# Substitutions in a nanobody against a Thalassotalea STAS/SEC14 protein

A tryptophan, with its broad aromatic ring, marks the binding site on this STAS/SEC14 domain-containing protein from an unclassified Thalassotalea. The binder is a nanobody, numbered sequentially along its chain. None of these binders has been made or assayed; all structures and binding effects are computed.

Target sequence: MSTDDFHICSTSDVLLLTFDEDWALDGYKNRFGESLLEHAKEFNDKKWAVIDDISNWPIKIPEEMEMCNELATRCVEKGFRHCAVCGQEYAISKWMMNKVIPNKVEIAYFDSLSEAKNWLSSLGYNTNFQ

Starting nanobody: EVQLVESGGGLVQPGGSLRLSCAASGRRSRIIFVGWYRQAPGKGRELVAGIIVYLDFEGYADSVKGRFTISRDNAKNTLYLQMNSLRPEDTAVYYCAFLVLRSRGGRYRRIQYWGQGTLVTVSS

This is the structural model for those sequences.
């Protein structure tokens, strides 16, 4: 498989995103967006969601913020509607995510992956990852 | 090279106040984030308060909201943390941190600079 510093797991309508501790500018810029959109093709433009584990996210720079916004906008066009964010130190990332994610996407923040899964499951999403 | 020196820590009773300062010196750099972190004995370092410079936003950990205030003096290149209504659980070594952007050959690198820390003890 890839030597990428991110990981994407999927169900029939949810993507789980995790990042390695040394995930940085090159990994995000080079392959993450392409990989995310490729996984999203399998949802056939139906409604889908993300669990975003941001435990290892760095503080983003303005150029990265713009790239994230462009990616999220393209994802909305393909059915992206809910984002469950988890991770230990996401206070700064919460400020940034609220600026990056389009208003059409409902964002919620959780202390754990289990709580994030429960929220999305309550909305009708399949959170049973293999 | 950026050097950061914290000051203002000490012993204070619960309910008391302290003001921490962080003086930055060295090369001029594009600063994208400045913040205060703390580390209690046996625990990991946690972000307490920060400023995302290019978004003009201040943020606080839930545990300190309403009690702590972060501020900058850009002319003096100094970061402050006003800590009010202190509690025993605020006891920790407090570190200031500057996240700096370097560019070379059209690529960007993030470099985090840390101070040596200043001890805050809140004890009855």

The tryptophan is target Trp95, on a helix with Ile92. The site also includes target Pro58 to Ile61, in a loop, followed by helical Pro62, Glu63 and Glu64. Substitutions are always in the binder, and each design is compared with the parent, the best design so far.

## 1. Positions 52 and 108

What happens with arginine in place of Ile52 and phenylalanine in place of Tyr108?

Prediction: The modelled interface deteriorates, and no reliable pose emerges. In the parent, CDR2's Ile52 rests against target Ile92, Trp95 and Met96, and CDR3's Tyr108 against target Ile61. Burying a charge in the first patch could be costly, but the two effects cannot be separated.

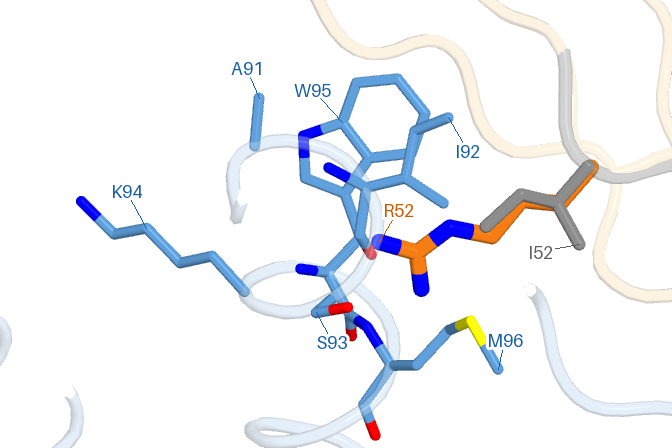
Arginine (orange) in place of Ile52 (gray), overlaid on the parent's pose near target Ile92, Trp95 and Met96 (blue). In every panel, a dashed line is a polar contact in that particular model; some don't hold up in repeat predictions, and the text doesn't count them.

## 2. Positions 59 and 99

How does the binder fare with aspartate in place of Gly59 and serine in place of Leu99?

Prediction: The pair is computed to be unfavorable, leaving the binder's placement uncertain. Gly59 in CDR2 grazes target Trp95, while Leu99 in CDR3 meets target Ile59. Both substitutions bring polarity to nonpolar neighbors, so either may be responsible.

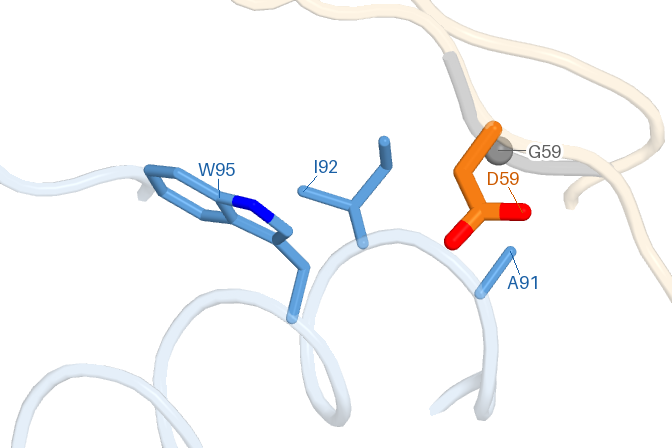
Aspartate in place of Gly59, with target Ala91, Ile92 and Trp95.

## 3. Position 57

Does tyrosine in place of Phe57 matter?

Prediction: Computed affinity is essentially unchanged, and the parent stays. This CDR2 phenylalanine only brushes target Trp95, and tyrosine finds no lasting partner. Elsewhere, framework Leu47 gains target Tyr90, while binder Tyr108 loses target Ile61.

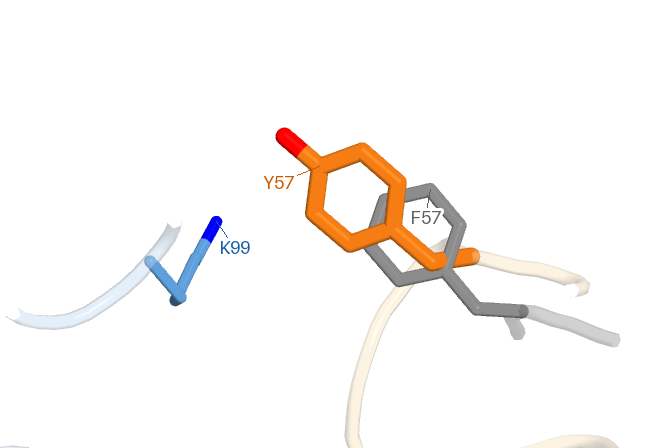
Tyrosine in place of Phe57, with target Lys99.

## 4. Positions 57 and 101

What if tyrosine in place of Phe57 comes with aspartate in place of Leu101?

Prediction: The modelled interface improves, making this the parent. Tyr57 now lies against target Ile92 and Trp95 and hydrogen-bonds to the backbone of target Ala91. Binder Tyr108 adds target Gly27 and Met67, and Leu47 shifts from target Ile92 to Tyr90.

In CDR3, Asp101 gives up leucine's contact with target Ile61 and sits near the like charge of target Glu63, hardly an obvious benefit. Since Tyr57 alone is neutral, the aspartate may help indirectly, perhaps by resettling the loops.

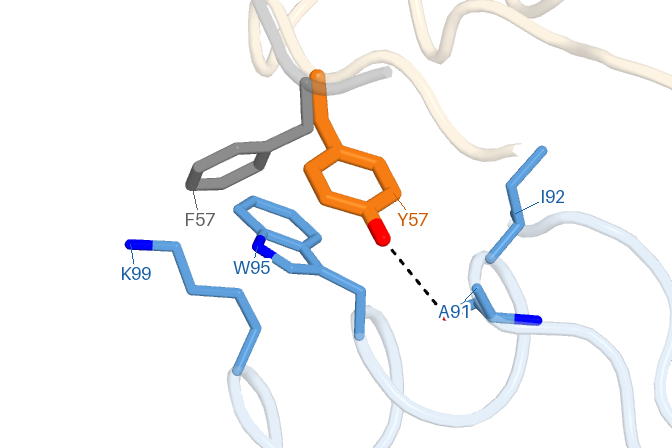
Tyrosine in place of Phe57, with target Ala91, Ile92, Trp95 and Lys99.

## 5. Position 108

What does phenylalanine in place of Tyr108 do by itself?

Prediction: Predicted affinity rises, and the substitution is carried forward. Both rings contact target Leu25, Gly27, Ile61, Glu63, Glu64 and Met67, and binder Asp101 now touches target Ile61. Tyrosine's hydroxyl may be costly to bury here without a hydrogen-bond partner. This result also points toward Arg52 as the trouble in design 1, although that parent differs.

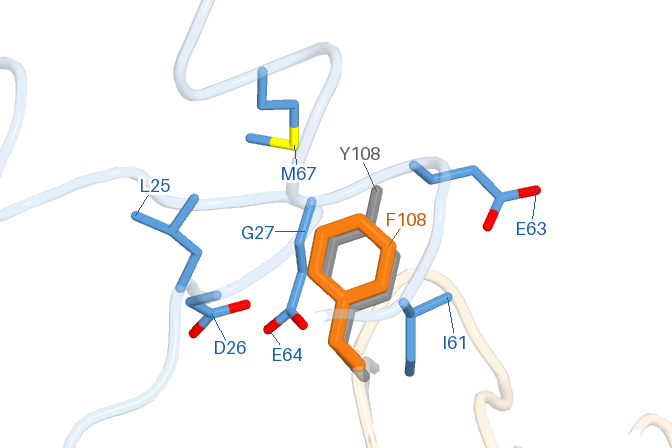
Phenylalanine in place of Tyr108, with target Leu25, Gly27, Ile61, Glu63, Glu64 and Met67.

## 6. Positions 32 and 57

What follows from arginine in place of Ile32 and histidine in place of Tyr57?

Prediction: The pair is predicted to destabilize the complex severely, with no dependable pose. Ile32 in CDR1 normally covers target Ile61, and Tyr57 meets target Ile92 and Trp95. A charged chain and a smaller polar ring could each suit these greasy surfaces poorly.

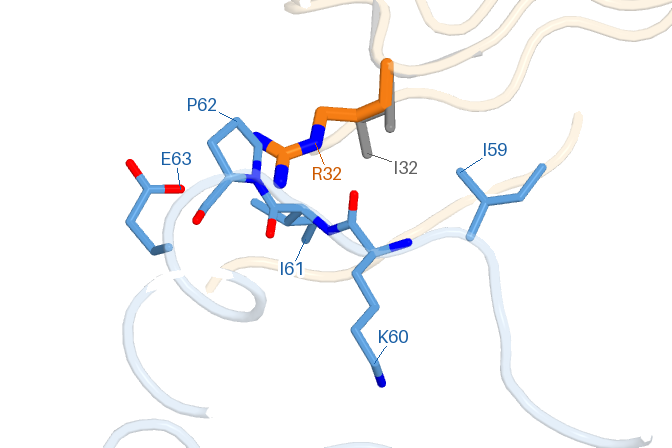
Arginine in place of Ile32, overlaid on the parent's pose near target Ile59, Ile61 and Glu63.

## 7. Positions 108 and 109

And isoleucine in place of Phe108, with leucine in place of Arg109?

Prediction: Predicted affinity falls sharply, and the binder cannot be placed reliably. Branched isoleucine may be unable to span the flat ring's footprint, from target Leu25 to Met67. Arg109 has no persistent target contact, but could matter to CDR3's shape.

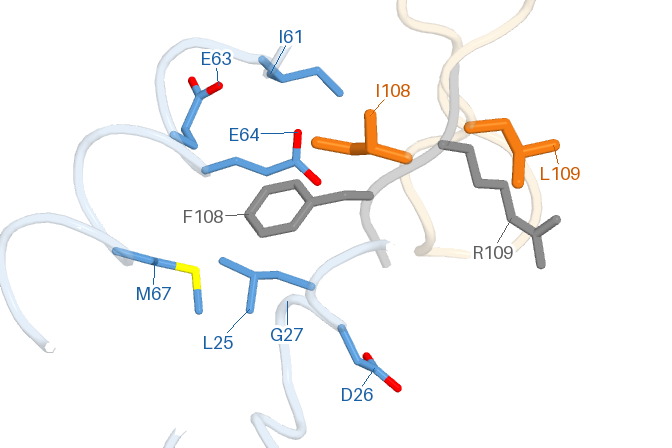
Isoleucine in place of Phe108 and leucine in place of Arg109, overlaid on the parent's pose near target Leu25, Ile61 and Met67.

## 8. Positions 108 and 110

What comes of tryptophan in place of Phe108 and proline in place of Arg110?

Prediction: The combination is computed to be strongly unfavorable and yields no convincing pose. The parent's Arg110 lies against target Pro58, hydrogen-bonds to the backbone of target Ile59 and forms a salt bridge with target Glu64. Proline has neither charge nor a hydrogen-bond donor, and tryptophan may also crowd the space Phe108 occupies.

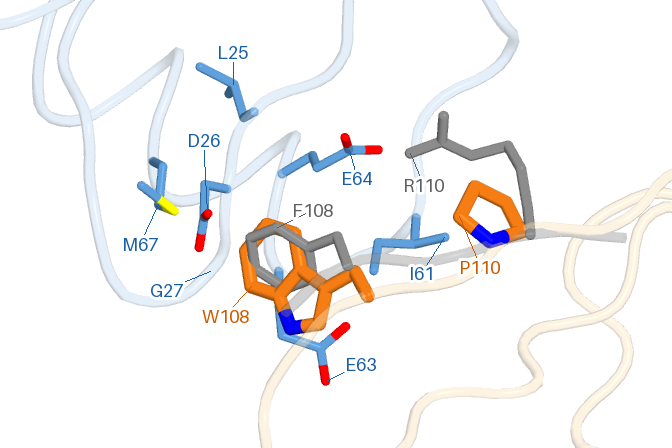
Tryptophan in place of Phe108 and proline in place of Arg110, with target Leu25, Ile61, Glu64 and Met67.

## 9. Positions 54 and 108

How do isoleucine in place of Tyr54 and tyrosine in place of Phe108 combine?

Prediction: The modelled interface deteriorates greatly, leaving no trustworthy pose. Tyr54 in CDR2 hydrogen-bonds to the backbone of target Lys60 and contacts target Ile61, Pro62 and Met65; isoleucine lacks both ring and hydroxyl. Restoring Tyr108 undoes an earlier gain, but previous parents tolerate it, so Ile54 probably adds to the damage.

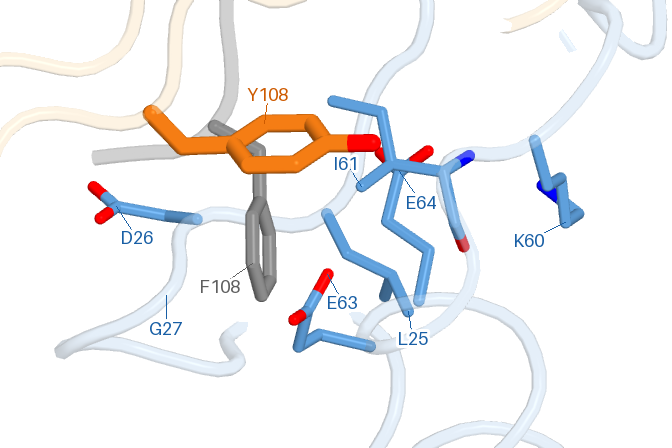
Tyrosine in place of Phe108, overlaid on the parent's pose near target Leu25, Ile61 and Glu64.

## 10. Position 101

What is the effect of tyrosine in place of Asp101?

Prediction: Predicted affinity falls steeply. Tyrosine keeps the contact with target Ile61 and removes the like-charge pairing with target Glu63. However, binder Arg30 loses target Pro62, Phe108 loses target Gly27, and binder Gly106 loses its backbone hydrogen bond to that glycine. The bulky ring may displace its neighbors, outweighing any electrostatic relief.

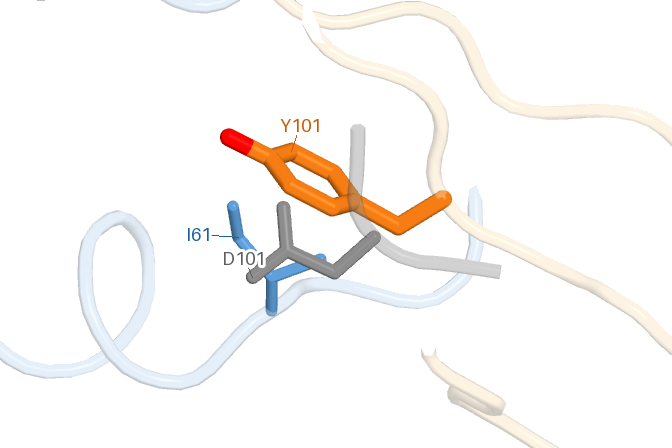
Tyrosine in place of Asp101, with target Ile61.

## 11. Position 33

What about arginine in place of Phe33?

Prediction: This substitution is predicted to destabilize the complex greatly, and no clear pose remains. Phe33 in CDR1 bridges target Ile59 and Ile92. Two isoleucine side chains offer nothing to offset a buried charge, which likely explains the result.

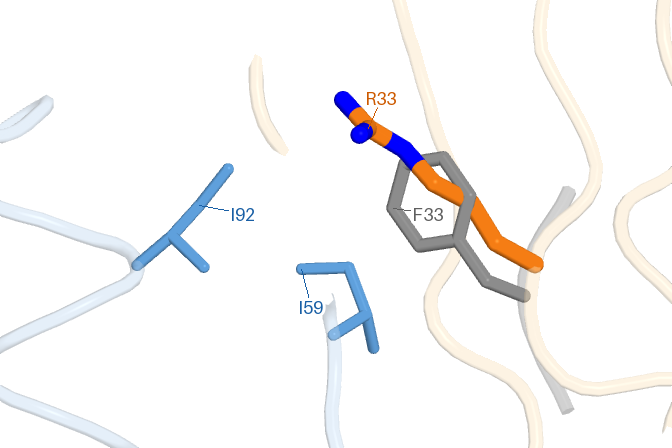
Arginine in place of Phe33, with target Ile59 and Ile92.

## 12. Positions 55 and 112

Where do alanine in place of Leu55 and arginine in place of Gln112 lead?

Prediction: The pair is computed to be strongly favorable, and this design becomes the parent. Leu55 in CDR2 only skims target Trp95, whereas alanine sits against it, perhaps because a shorter side chain allows a closer approach. Binder Ile52 loses target Met96. Neither residue at CDR3 position 112 holds a target contact, but Arg112 may act indirectly, so the credit cannot be divided.

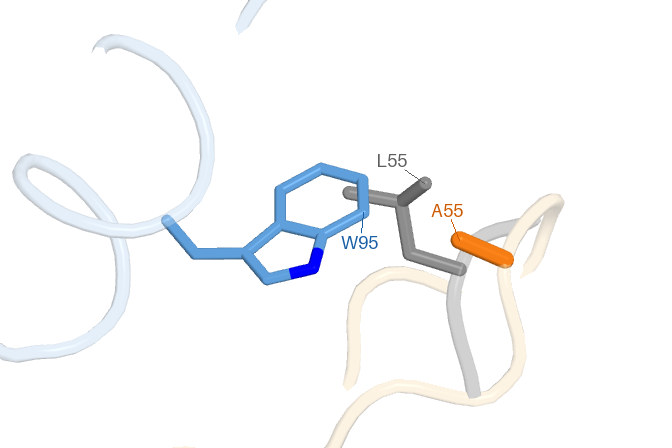
Alanine in place of Leu55, with target Trp95.

## 13. Positions 54 and 103

What results from phenylalanine in place of Tyr54 and valine in place of Ser103?

Prediction: The modelled interface deteriorates markedly. Phe54 keeps target Ile61 and Pro62 and adds Met65, but loses the hydrogen bond to target Lys60. In CDR3, valine loses serine's faint touch on target Ile61. Binder Arg30 and Asp101 also lose their contacts with target Pro62 and Ile61, respectively. Either substitution could drive these shifts.

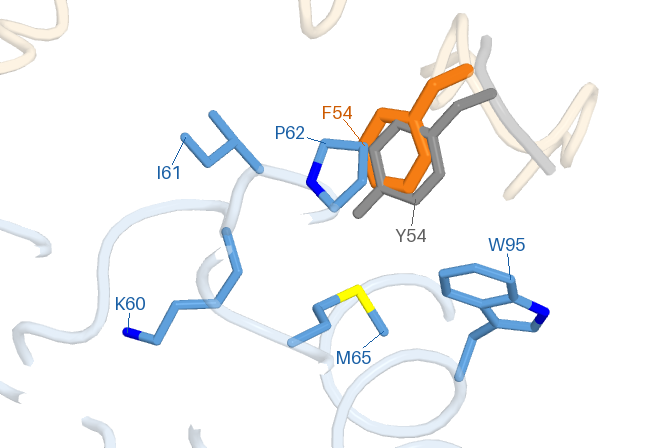
Phenylalanine in place of Tyr54, with target Lys60, Ile61, Pro62 and Met65.

## 14. Positions 33 and 54

Suppose valine in place of Phe33 accompanies phenylalanine in place of Tyr54?

Prediction: Predicted affinity falls. Valine scarcely reaches target Ile59 and Ile92. Phe54 loses target Ile61 and the Lys60 hydrogen bond, lying instead against target Pro62, Met65, Trp95 and Met96. Binder Tyr57 loses target Ile92. New contacts, including a hydrogen bond from binder Gly105 to target Tyr28, apparently do not compensate.

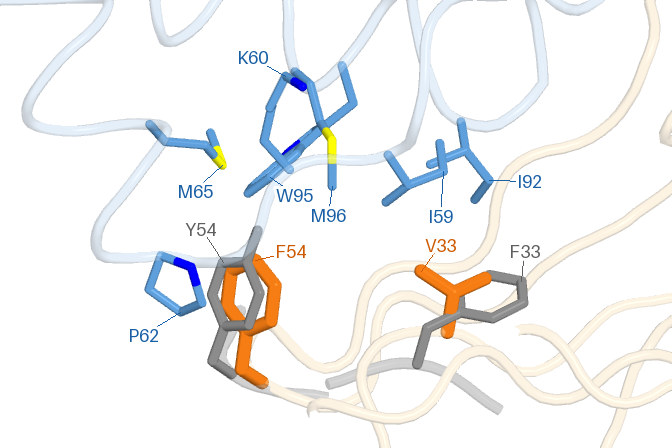
Phenylalanine in place of Tyr54 and valine in place of Phe33, with target Ile59, Lys60, Ile92 and Trp95.

## 15. Position 33

How does valine in place of Phe33 fare alone?

Prediction: It is computed to be unfavorable. Valine still contacts target Ile59 and Ile92, and binder Ile52 regains target Met96, but Tyr57 loses target Ile92 and Arg110 loses target Pro58. Being nonpolar seems insufficient here; the ring's size may support the surrounding contacts.

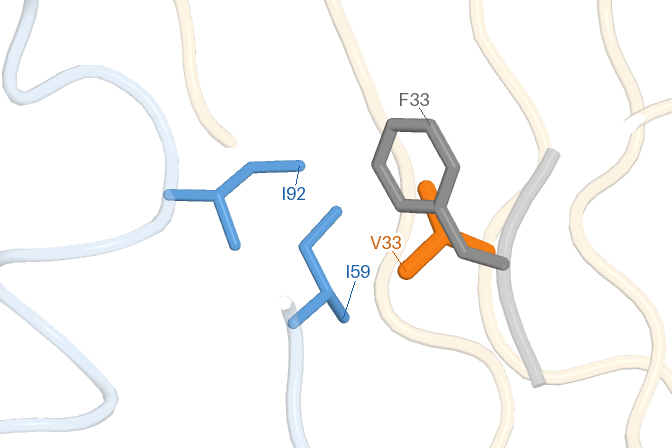
Valine in place of Phe33, with target Ile59 and Ile92.

## 16. Positions 32 and 54

What happens with leucine in place of Ile32 and phenylalanine in place of Tyr54?

Prediction: The pair is predicted to destabilize the complex, so the parent stays. Leucine preserves the contact with target Ile61. Phe54 meets target Pro62 and Met65, but loses target Ile61 and the Lys60 hydrogen bond. All three Phe54 designs lose that bond and fare worse, suggesting that the hydroxyl matters, though none isolates it.

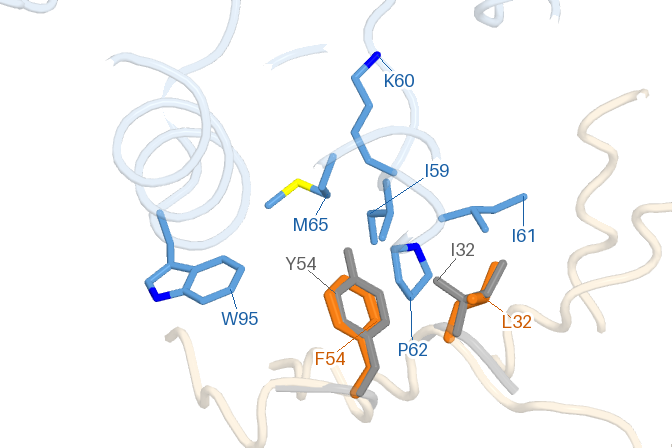
Phenylalanine in place of Tyr54 and leucine in place of Ile32, with target Lys60, Ile61, Pro62 and Met65.

## What this target wants

Design 12 is the best overall, carrying Ala55, Tyr57, Asp101, Phe108 and Arg112. Its predicted binding is far better than the starting nanobody's, although confidence in the modelled interface is only moderate.

Final nanobody: EVQLVESGGGLVQPGGSLRLSCAASGRRSRIIFVGWYRQAPGKGRELVAGIIVYADYEGYADSVKGRFTISRDNAKNTLYLQMNSLRPEDTAVYYCAFLVDRSRGGRFRRIRYWGQGTLVTVSS

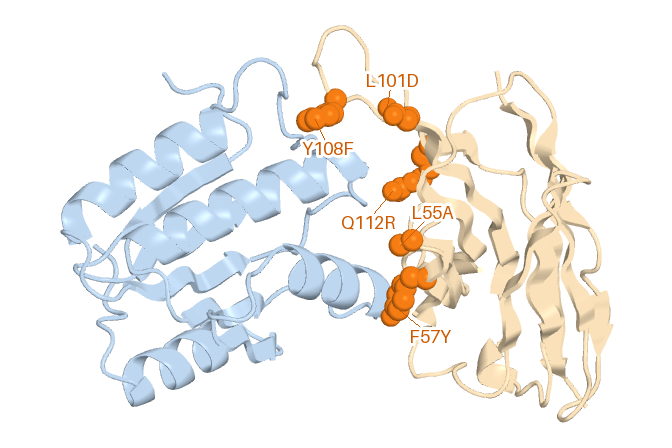
The final complex, with the target pale blue, the binder pale orange and the substituted side chains as orange spheres.

The predictions favor nonpolar cover for target Ile59, Ile61, Ile92 and Trp95. Single substitutions give the firmest guidance: phenylalanine over valine or arginine at binder position 33, phenylalanine over tyrosine at 108, and aspartate over tyrosine at 101. Paired substitutions more tentatively support aliphatic side chains at binder positions 32, 52 and 99, tyrosine at 57, and small Ala55 together with Arg112.

The favored model also supplies polar partners. Binder Tyr54 and Arg110 hydrogen-bond to the target's backbone at Lys60 and Ile59, while binder Arg30, Arg107 and Arg110 form salt bridges with target Glu63, Asp26 and Glu64, respectively.

The predictions argue against putting arginine on the nonpolar patches, shrinking position 33 or placing a bulky ring at 101, and, less directly, against removing the hydrogen-bond donors at 54 and 110.